# Designing a minibinder against ribosomal protein bS20

The binder covers a largely helical surface of bacterial small ribosomal subunit protein bS20, where a patch of valine and leucine side chains lies among lysines and arginines.

Target sequence: MPNIKQQAKRAVTNAERGAINKAKRTELKSAVQAVKSAVEDNNHELATEKLNNAYKLLDASVTSNLNHKNKVDRTKSRLTKSVNAIK

Starting binder, 74 residues: DKEELIRIAHRIIRRIANRIRVNILFNAIDRELDNGEDDEEGEEEQRRIDRILRIIERTTRRLERIATIIILHA

This is the structural model for those sequences.
């Protein structure tokens, strides 16, 4: 007979994992926006700093199974091209 | 001074081209992060973006040459 407490514990654990993943996606989006803002300001030094942070979060997203590696690689390439355009 | 005018013209042209390039790249990033695109769709989109970026660079270089010619003959 299934344990009602065990089923409720799984539902809570799944909701917590979903909230953690949503927070990580939001953090990644914010890091990308920081690169965009620095590029729009033509501030190459700041854009490079924000690019490094975005790379760190993108790599972490592969390790945490948030994003597939090929998706991350395409995103990295596009970010780098945008920063190099203002150099 | 014609050389200074040429430098200014090239800077303006390149700034406009860079703004267009940045908008294209960041719109593509937003689409990729917002959607669960498969790898075939992502690679096709990358090829389209690369083609557009090459066209922008070639057009930018042509405009820089035209501006140089116009300023030198003014």
């Amino acid at each position: 007979m299934p344990n009602i407490k065990q089923q409720a514990k799984r539902a809570v654990t799944n909701a917590e994992r979903g909230a953690i993943n949503k927070a990580k996606r939001t953090e990644l989006k914010s890091a990308v926006q920081a690169v965009k803002s620095a590029v729009e300001d033509n501030n190459h030094e700041l854009a490079t700093e924000k690019l490094n942070n975005a790379y760190k979060l993108l790599d972490a997203s592969v390790t945490s199974n948030l994003n597939h590696k090929n998706k991350v690689d395409r995103t990295k390439s596009r970010l780098t091209k945008s920063v190099n355009a203002i150099k | 001074d014609k050389e200074e005018l040429i430098r200014i013209a090239h800077r303006i042209i390149r700034r406009i081209a860079n703004r267009i390039r940045v908008n294209i790249l960041f719109n593509a990033i937003d689409r990729e992060l917002d959607n669960g695109e498969d790898d075939e769709e992502g690679e096709e989109e990358q090829r389209r973006i690369d083609r557009i970026l090459r066209i922008i660079e070639r057009t930018t270089r042509r405009l820089e040459r035209i501006a140089t010619i116009i300023i030198l003959h003014a």

Binder helix 1 lies across the target's Val32, Val35, Val39 and Leu79, while helix 2 runs past its Asn70, Arg74, Arg78 and Lys81. All structures and outcomes here come from comparing computed models, not from measurements.

## Round 1: D39N

Binder Asp39, in helix 2, hydrogen-bonds to target Asn70 and forms a salt bridge with Arg74. The predicted effect of D39N is neutral for binding, so the starting design remains the current lead.

Asn39 has no stable target contact, while binder Gln46 now touches target Arg74. This salt bridge appears dispensable on its own.

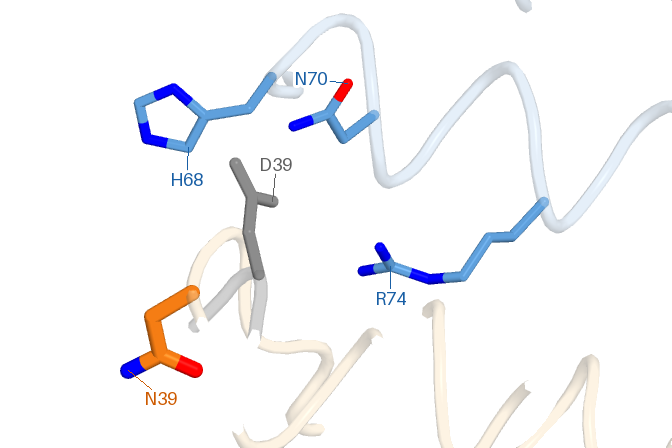
D39N near target His68, Asn70 and Arg74, with the old side chain gray, the new one orange and target residues blue. Each close-up shows one of several predicted models, with close polar atoms joined by dashes; only those that persist from model to model count as bonds in the text.

## Round 2: L25M

In helix 1, binder Leu25 rests against target Arg78, Lys81 and Ser82. L25M is a probable impairment in the model and is dropped.

Methionine keeps those partners, but binder Gln46 loses its hydrogen bond to target Arg78. Branched leucine may fill this site more snugly than a flexible chain.

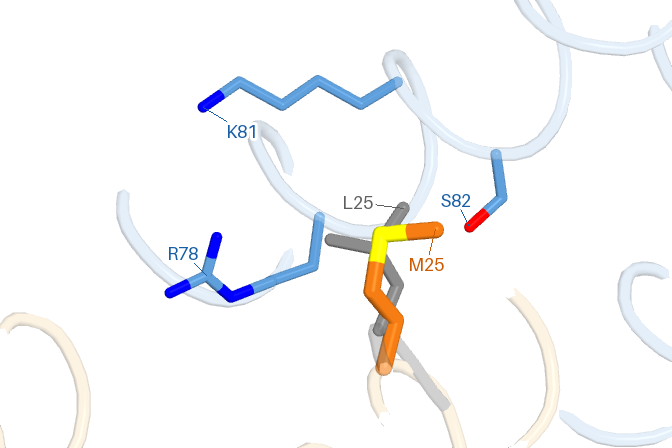
L25M with target Arg78, Lys81 and Ser82.

## Round 3: V22Y+L25Y

Binder Val22 touches target Val39, and binder Leu25, a turn along, covers target Arg78, Lys81 and Ser82. In the V22Y+L25Y variant, predicted recognition is poorer than in the current lead.

Tyr22 reaches target Ser82, Tyr25 leaves it, and binder Asp50 loses its salt bridge to target Lys81. The rings may be too bulky, though either could be responsible.

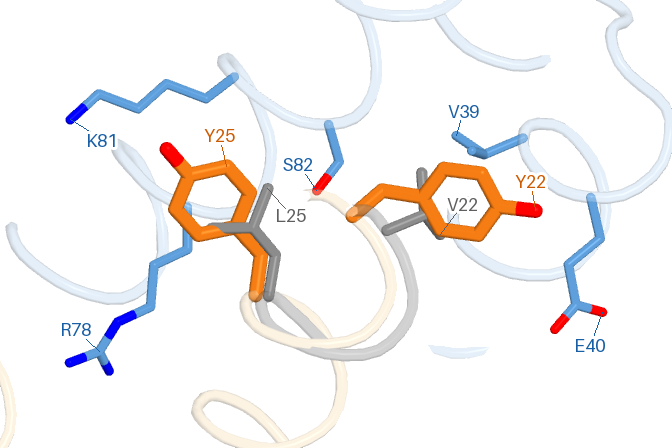
V22Y+L25Y with target Val39, Glu40, Arg78, Lys81 and Ser82.

## Round 4: I29H+E32S

In helix 1, binder Ile29 nestles among target Val32, Thr75, Arg78 and Leu79. Binder Glu32 contacts target Lys71 and pairs with Arg74 and Arg78. The computed effect of I29H+E32S is strongly unfavorable for binding.

The binder shifts position. His29 hydrogen-bonds to target Thr75 and touches Arg78 but leaves the hydrophobic patch, and Ser32 has no lasting contact. Lost nonpolar packing and lost charge pairing could both contribute.

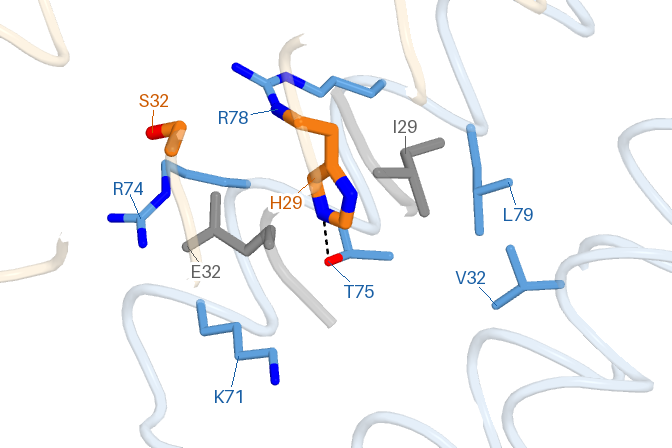
I29H+E32S with target Val32, Lys71, Arg74, Thr75, Arg78 and Leu79.

## Round 5: I29L

Binder Ile29, against target Val32, Thr75, Arg78 and Leu79, now becomes its isomer. I29L is modelled as a probable wash and is not kept.

Leucine retains all those partners except Val32, and binder Phe26 moves its contacts toward target Val39 and Glu40. A similarly sized aliphatic residue seems acceptable here.

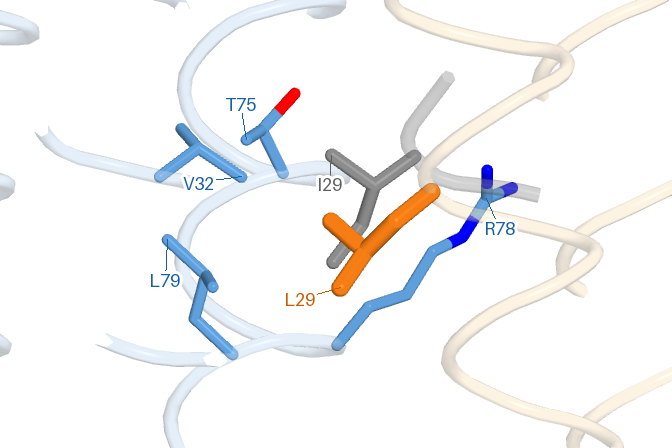
I29L with target Val32, Thr75, Arg78 and Leu79.

## Round 6: F26I+D38Y

Binder Phe26, in helix 1, spans target Val32, Val35, Lys36, Leu79 and Ser82, while Asp38 in the binder's loop only grazes target Arg74. With F26I+D38Y, expected recognition falls below that of the current lead.

Ile26 keeps only target Lys36, and Tyr38 finds no stable partner. Isoleucine probably cannot cover the patch as the ring does, although the loop edit may also cost something.

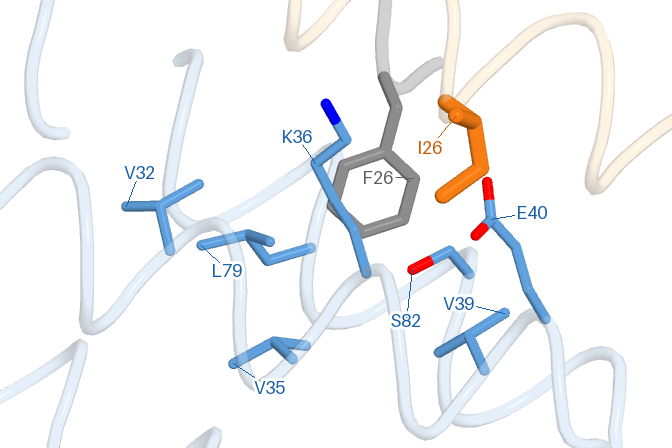
F26I with target Val32, Val35, Lys36, Leu79 and Ser82, among others.

## Round 7: E32T

Binder Glu32 forms salt bridges with target Arg74 and Arg78, and its backbone hydrogen-bonds to Lys71. E32T is predicted to be neutral for binding, so the current lead stays.

Thr32 touches target Lys71 and hydrogen-bonds to Arg78. Binder Glu37 picks up target Arg74, which may compensate for the missing charge.

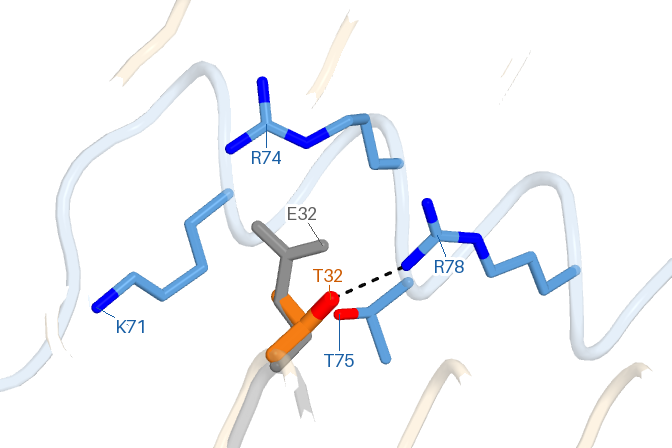
E32T with target Lys71, Arg74, Thr75 and Arg78.

## Round 8: E32Q

The same binder glutamate, paired with target Arg74 and Arg78, becomes an amide. The model makes E32Q a probable impairment.

Gln32 hydrogen-bonds to target Lys71, Thr75 and Arg78, but the salt bridges are gone. Since threonine is tolerated, charge alone cannot explain this. One possible difference is that no substitute bridge to Arg74 appears.

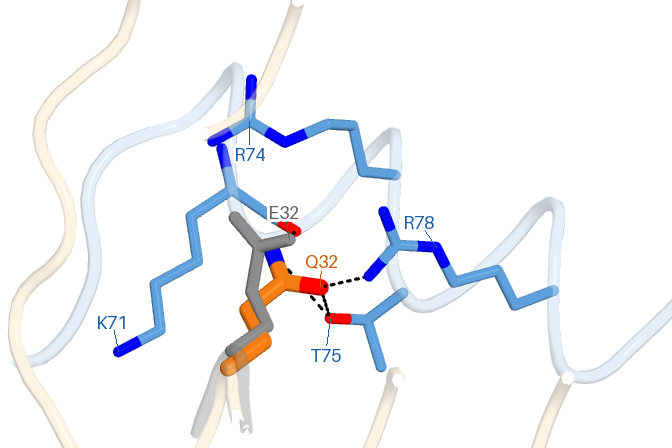
E32Q with target Lys71, Arg74, Thr75 and Arg78.

## Round 9: A28V+E37M

Binder Ala28, in helix 1, touches target Arg78, while Glu37 in the binder's loop has no regular partner. In the A28V+E37M variant, predicted recognition improves, and it becomes the current lead.

Val28 stays against target Arg78, now joined by binder Ile49, and Met37 makes no stable contact. Better enclosure of the arginine's aliphatic stem is plausible, but neither edit is tested alone.

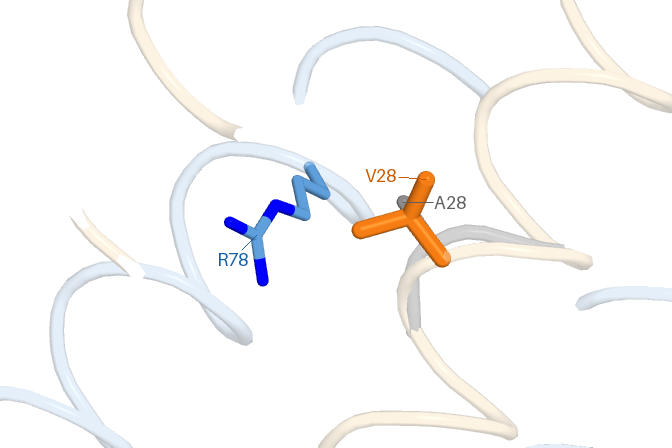
A28V with target Arg78.

## Round 10: D39Y+G42Q

In helix 2, binder Asp39 pairs with target Arg74, and the backbone of binder Gly42 hydrogen-bonds to target Arg78. The modelled effect of D39Y+G42Q is strongly unfavorable for binding.

Tyr39 holds no contact, Gln42 leans on target Arg74, and binder Ile49 leaves target Arg78. D39N tolerates losing the same salt bridge, so added bulk at either position is a reasonable suspect.

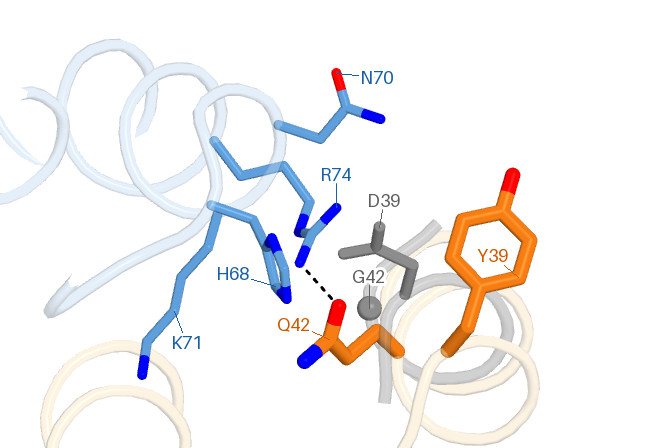
D39Y+G42Q with target His68, Asn70, Lys71 and Arg74.

## Round 11: I29V+D34A

Binder Ile29 now touches target Arg78 and Leu79, and binder Asp34, late in helix 1, pairs with target Lys29. I29V+D34A is computed to be a probable impairment, and a large one.

Val29 keeps its partners and adds target Thr75, whereas Ala34 loses the salt bridge. That points toward D34A, although valine's smaller size could matter too.

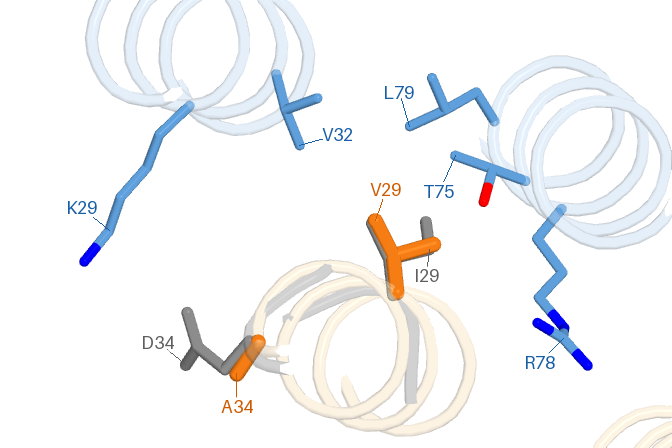
I29V+D34A with target Lys29, Val32, Thr75, Arg78 and Leu79.

## Round 12: L5R+I52S

Binder Leu5 in helix 1 and Ile52 in helix 2 have no consistent target contact. With L5R+I52S, predicted recognition is improved over the current lead, and both edits carry forward.

Neither new residue engages the target. Binder Val22 gains target Lys36, binder Leu33 gains target Lys29, and binder Asn18 releases target Ala85. The effect may be indirect, and the contacts do not settle its cause.

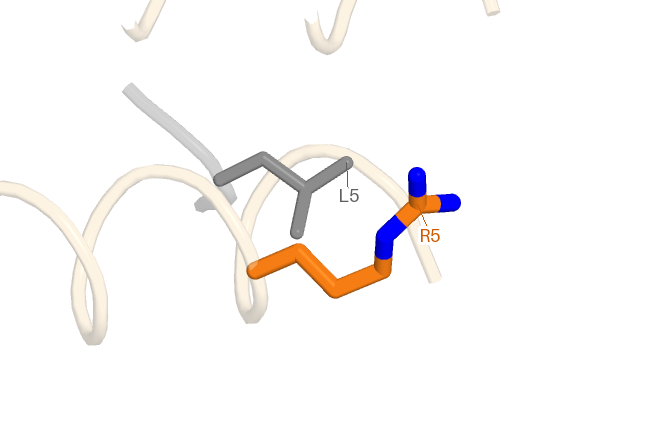
L5R, with no target residue close enough to draw.

## Round 13: I20A

Binder Ile20, in helix 1, also lacks a regular target partner. I20A is predicted to be unfavorable for binding.

Ala20 has no partner either, and binder Val22 gains target Glu40, which does not explain the decline. Isoleucine may support the binder's own fold.

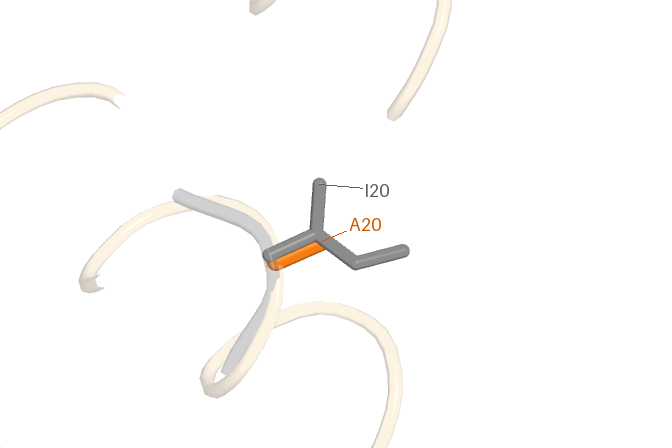
I20A, with no target residue within drawing range.

## Round 14: D38Q

Asp38 in the binder's loop only brushes target Arg74. D38Q comes out of the model as a probable impairment, by a wide margin.

Gln38 is just as peripheral. Contacts shuffle elsewhere, with some gained and others lost, including binder Asn35's hydrogen bond to target Lys71. Aspartate might shape the loop or attract this basic surface, but its direct contacts offer no explanation.

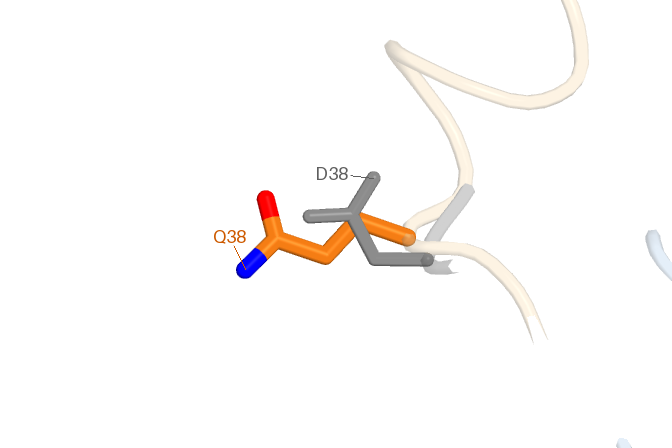
D38Q, with no target residue near enough to show.

## Round 15: N35Q+D39P

Binder Asn35, ending helix 1, hydrogen-bonds to target Lys71, and binder Asp39 engages target Asn70 and Arg74. In the N35Q+D39P variant, expected recognition is far poorer than in the current lead.

Both positions lose their contacts, and binder Gly42, Glu43 and Gln46 lose interactions with the target's arginines. Proline may distort the start of helix 2, though N35Q could share the blame.

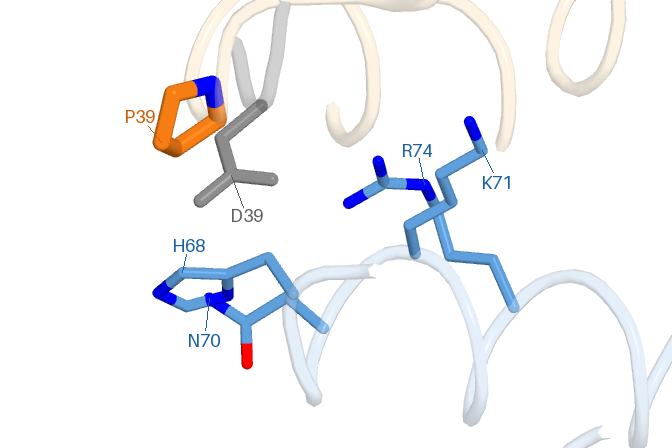
D39P with target His68, Asn70, Lys71 and Arg74.

## Round 16: Q46D

Binder Gln46, in helix 2, lies against target Arg78 and hydrogen-bonds to it. The predicted effect of Q46D is favorable for binding, and the edit is kept.

Asp46 forms a salt bridge with that arginine, and binder Asp30 gains one with target Lys29. The new charge pairing probably outweighs the loss of hydrogen bonds to target Lys71 and of binder Glu43's bridge to target Arg74.

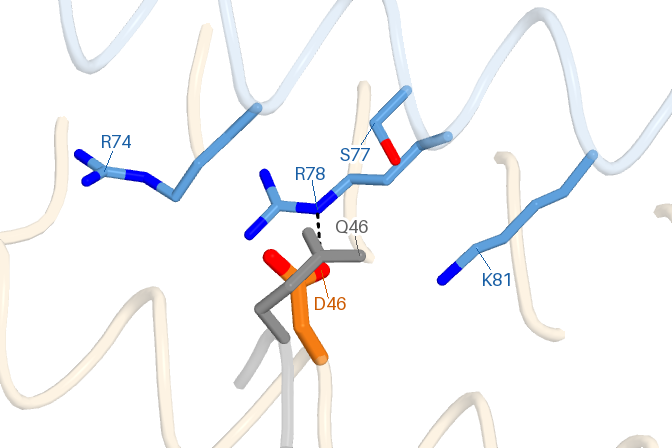
Q46D with target Arg74, Ser77, Arg78 and Lys81.

## What this target wants

The best design carries L5R+A28V+E37M+Q46D+I52S. It is predicted to bind far better than the start, with a confidently modelled interface.

Final sequence: DKEERIRIAHRIIRRIANRIRVNILFNVIDRELDNGMDDEEGEEEDRRIDRSLRIIERTTRRLERIATIIILHA

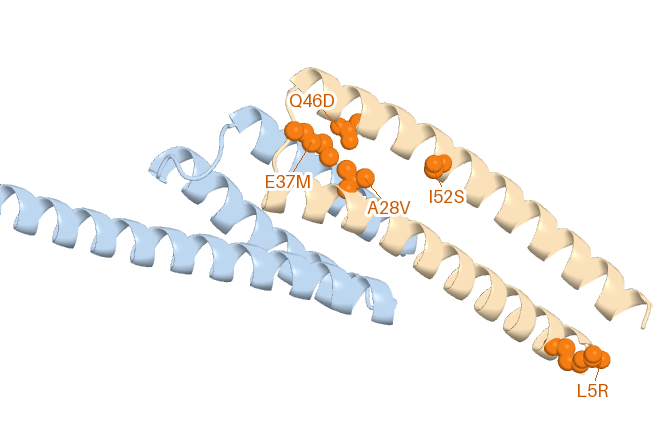
The final complex, with the target pale blue, the binder pale orange and changed side chains as orange spheres.

The predictions favor a nonpolar face on binder helix 1, with Val22, Leu25, aromatic Phe26 over the hydrophobic patch, and isoleucine or leucine at 29. They also favor surrounding target Arg78, using binder Val28 and Ile49 for packing and binder Glu32 and Asp46 for charge pairing. Around the edge, binder Asp34, Asp39 and Asp50 meet target Lys29, Arg74 and Lys81, respectively. Not every acid appears essential, since E32T and D39N are each tolerated.

The models favor keeping binder Ile20 and Asp38 despite their lack of firm target contacts, and avoiding methionine at 25 and glutamine at 32. From paired edits, and so less certainly, they also disfavor tyrosines at 22 and 25, a smaller residue at 26, a polar one at 29, losing the acid at 34, and bulk or proline early in helix 2.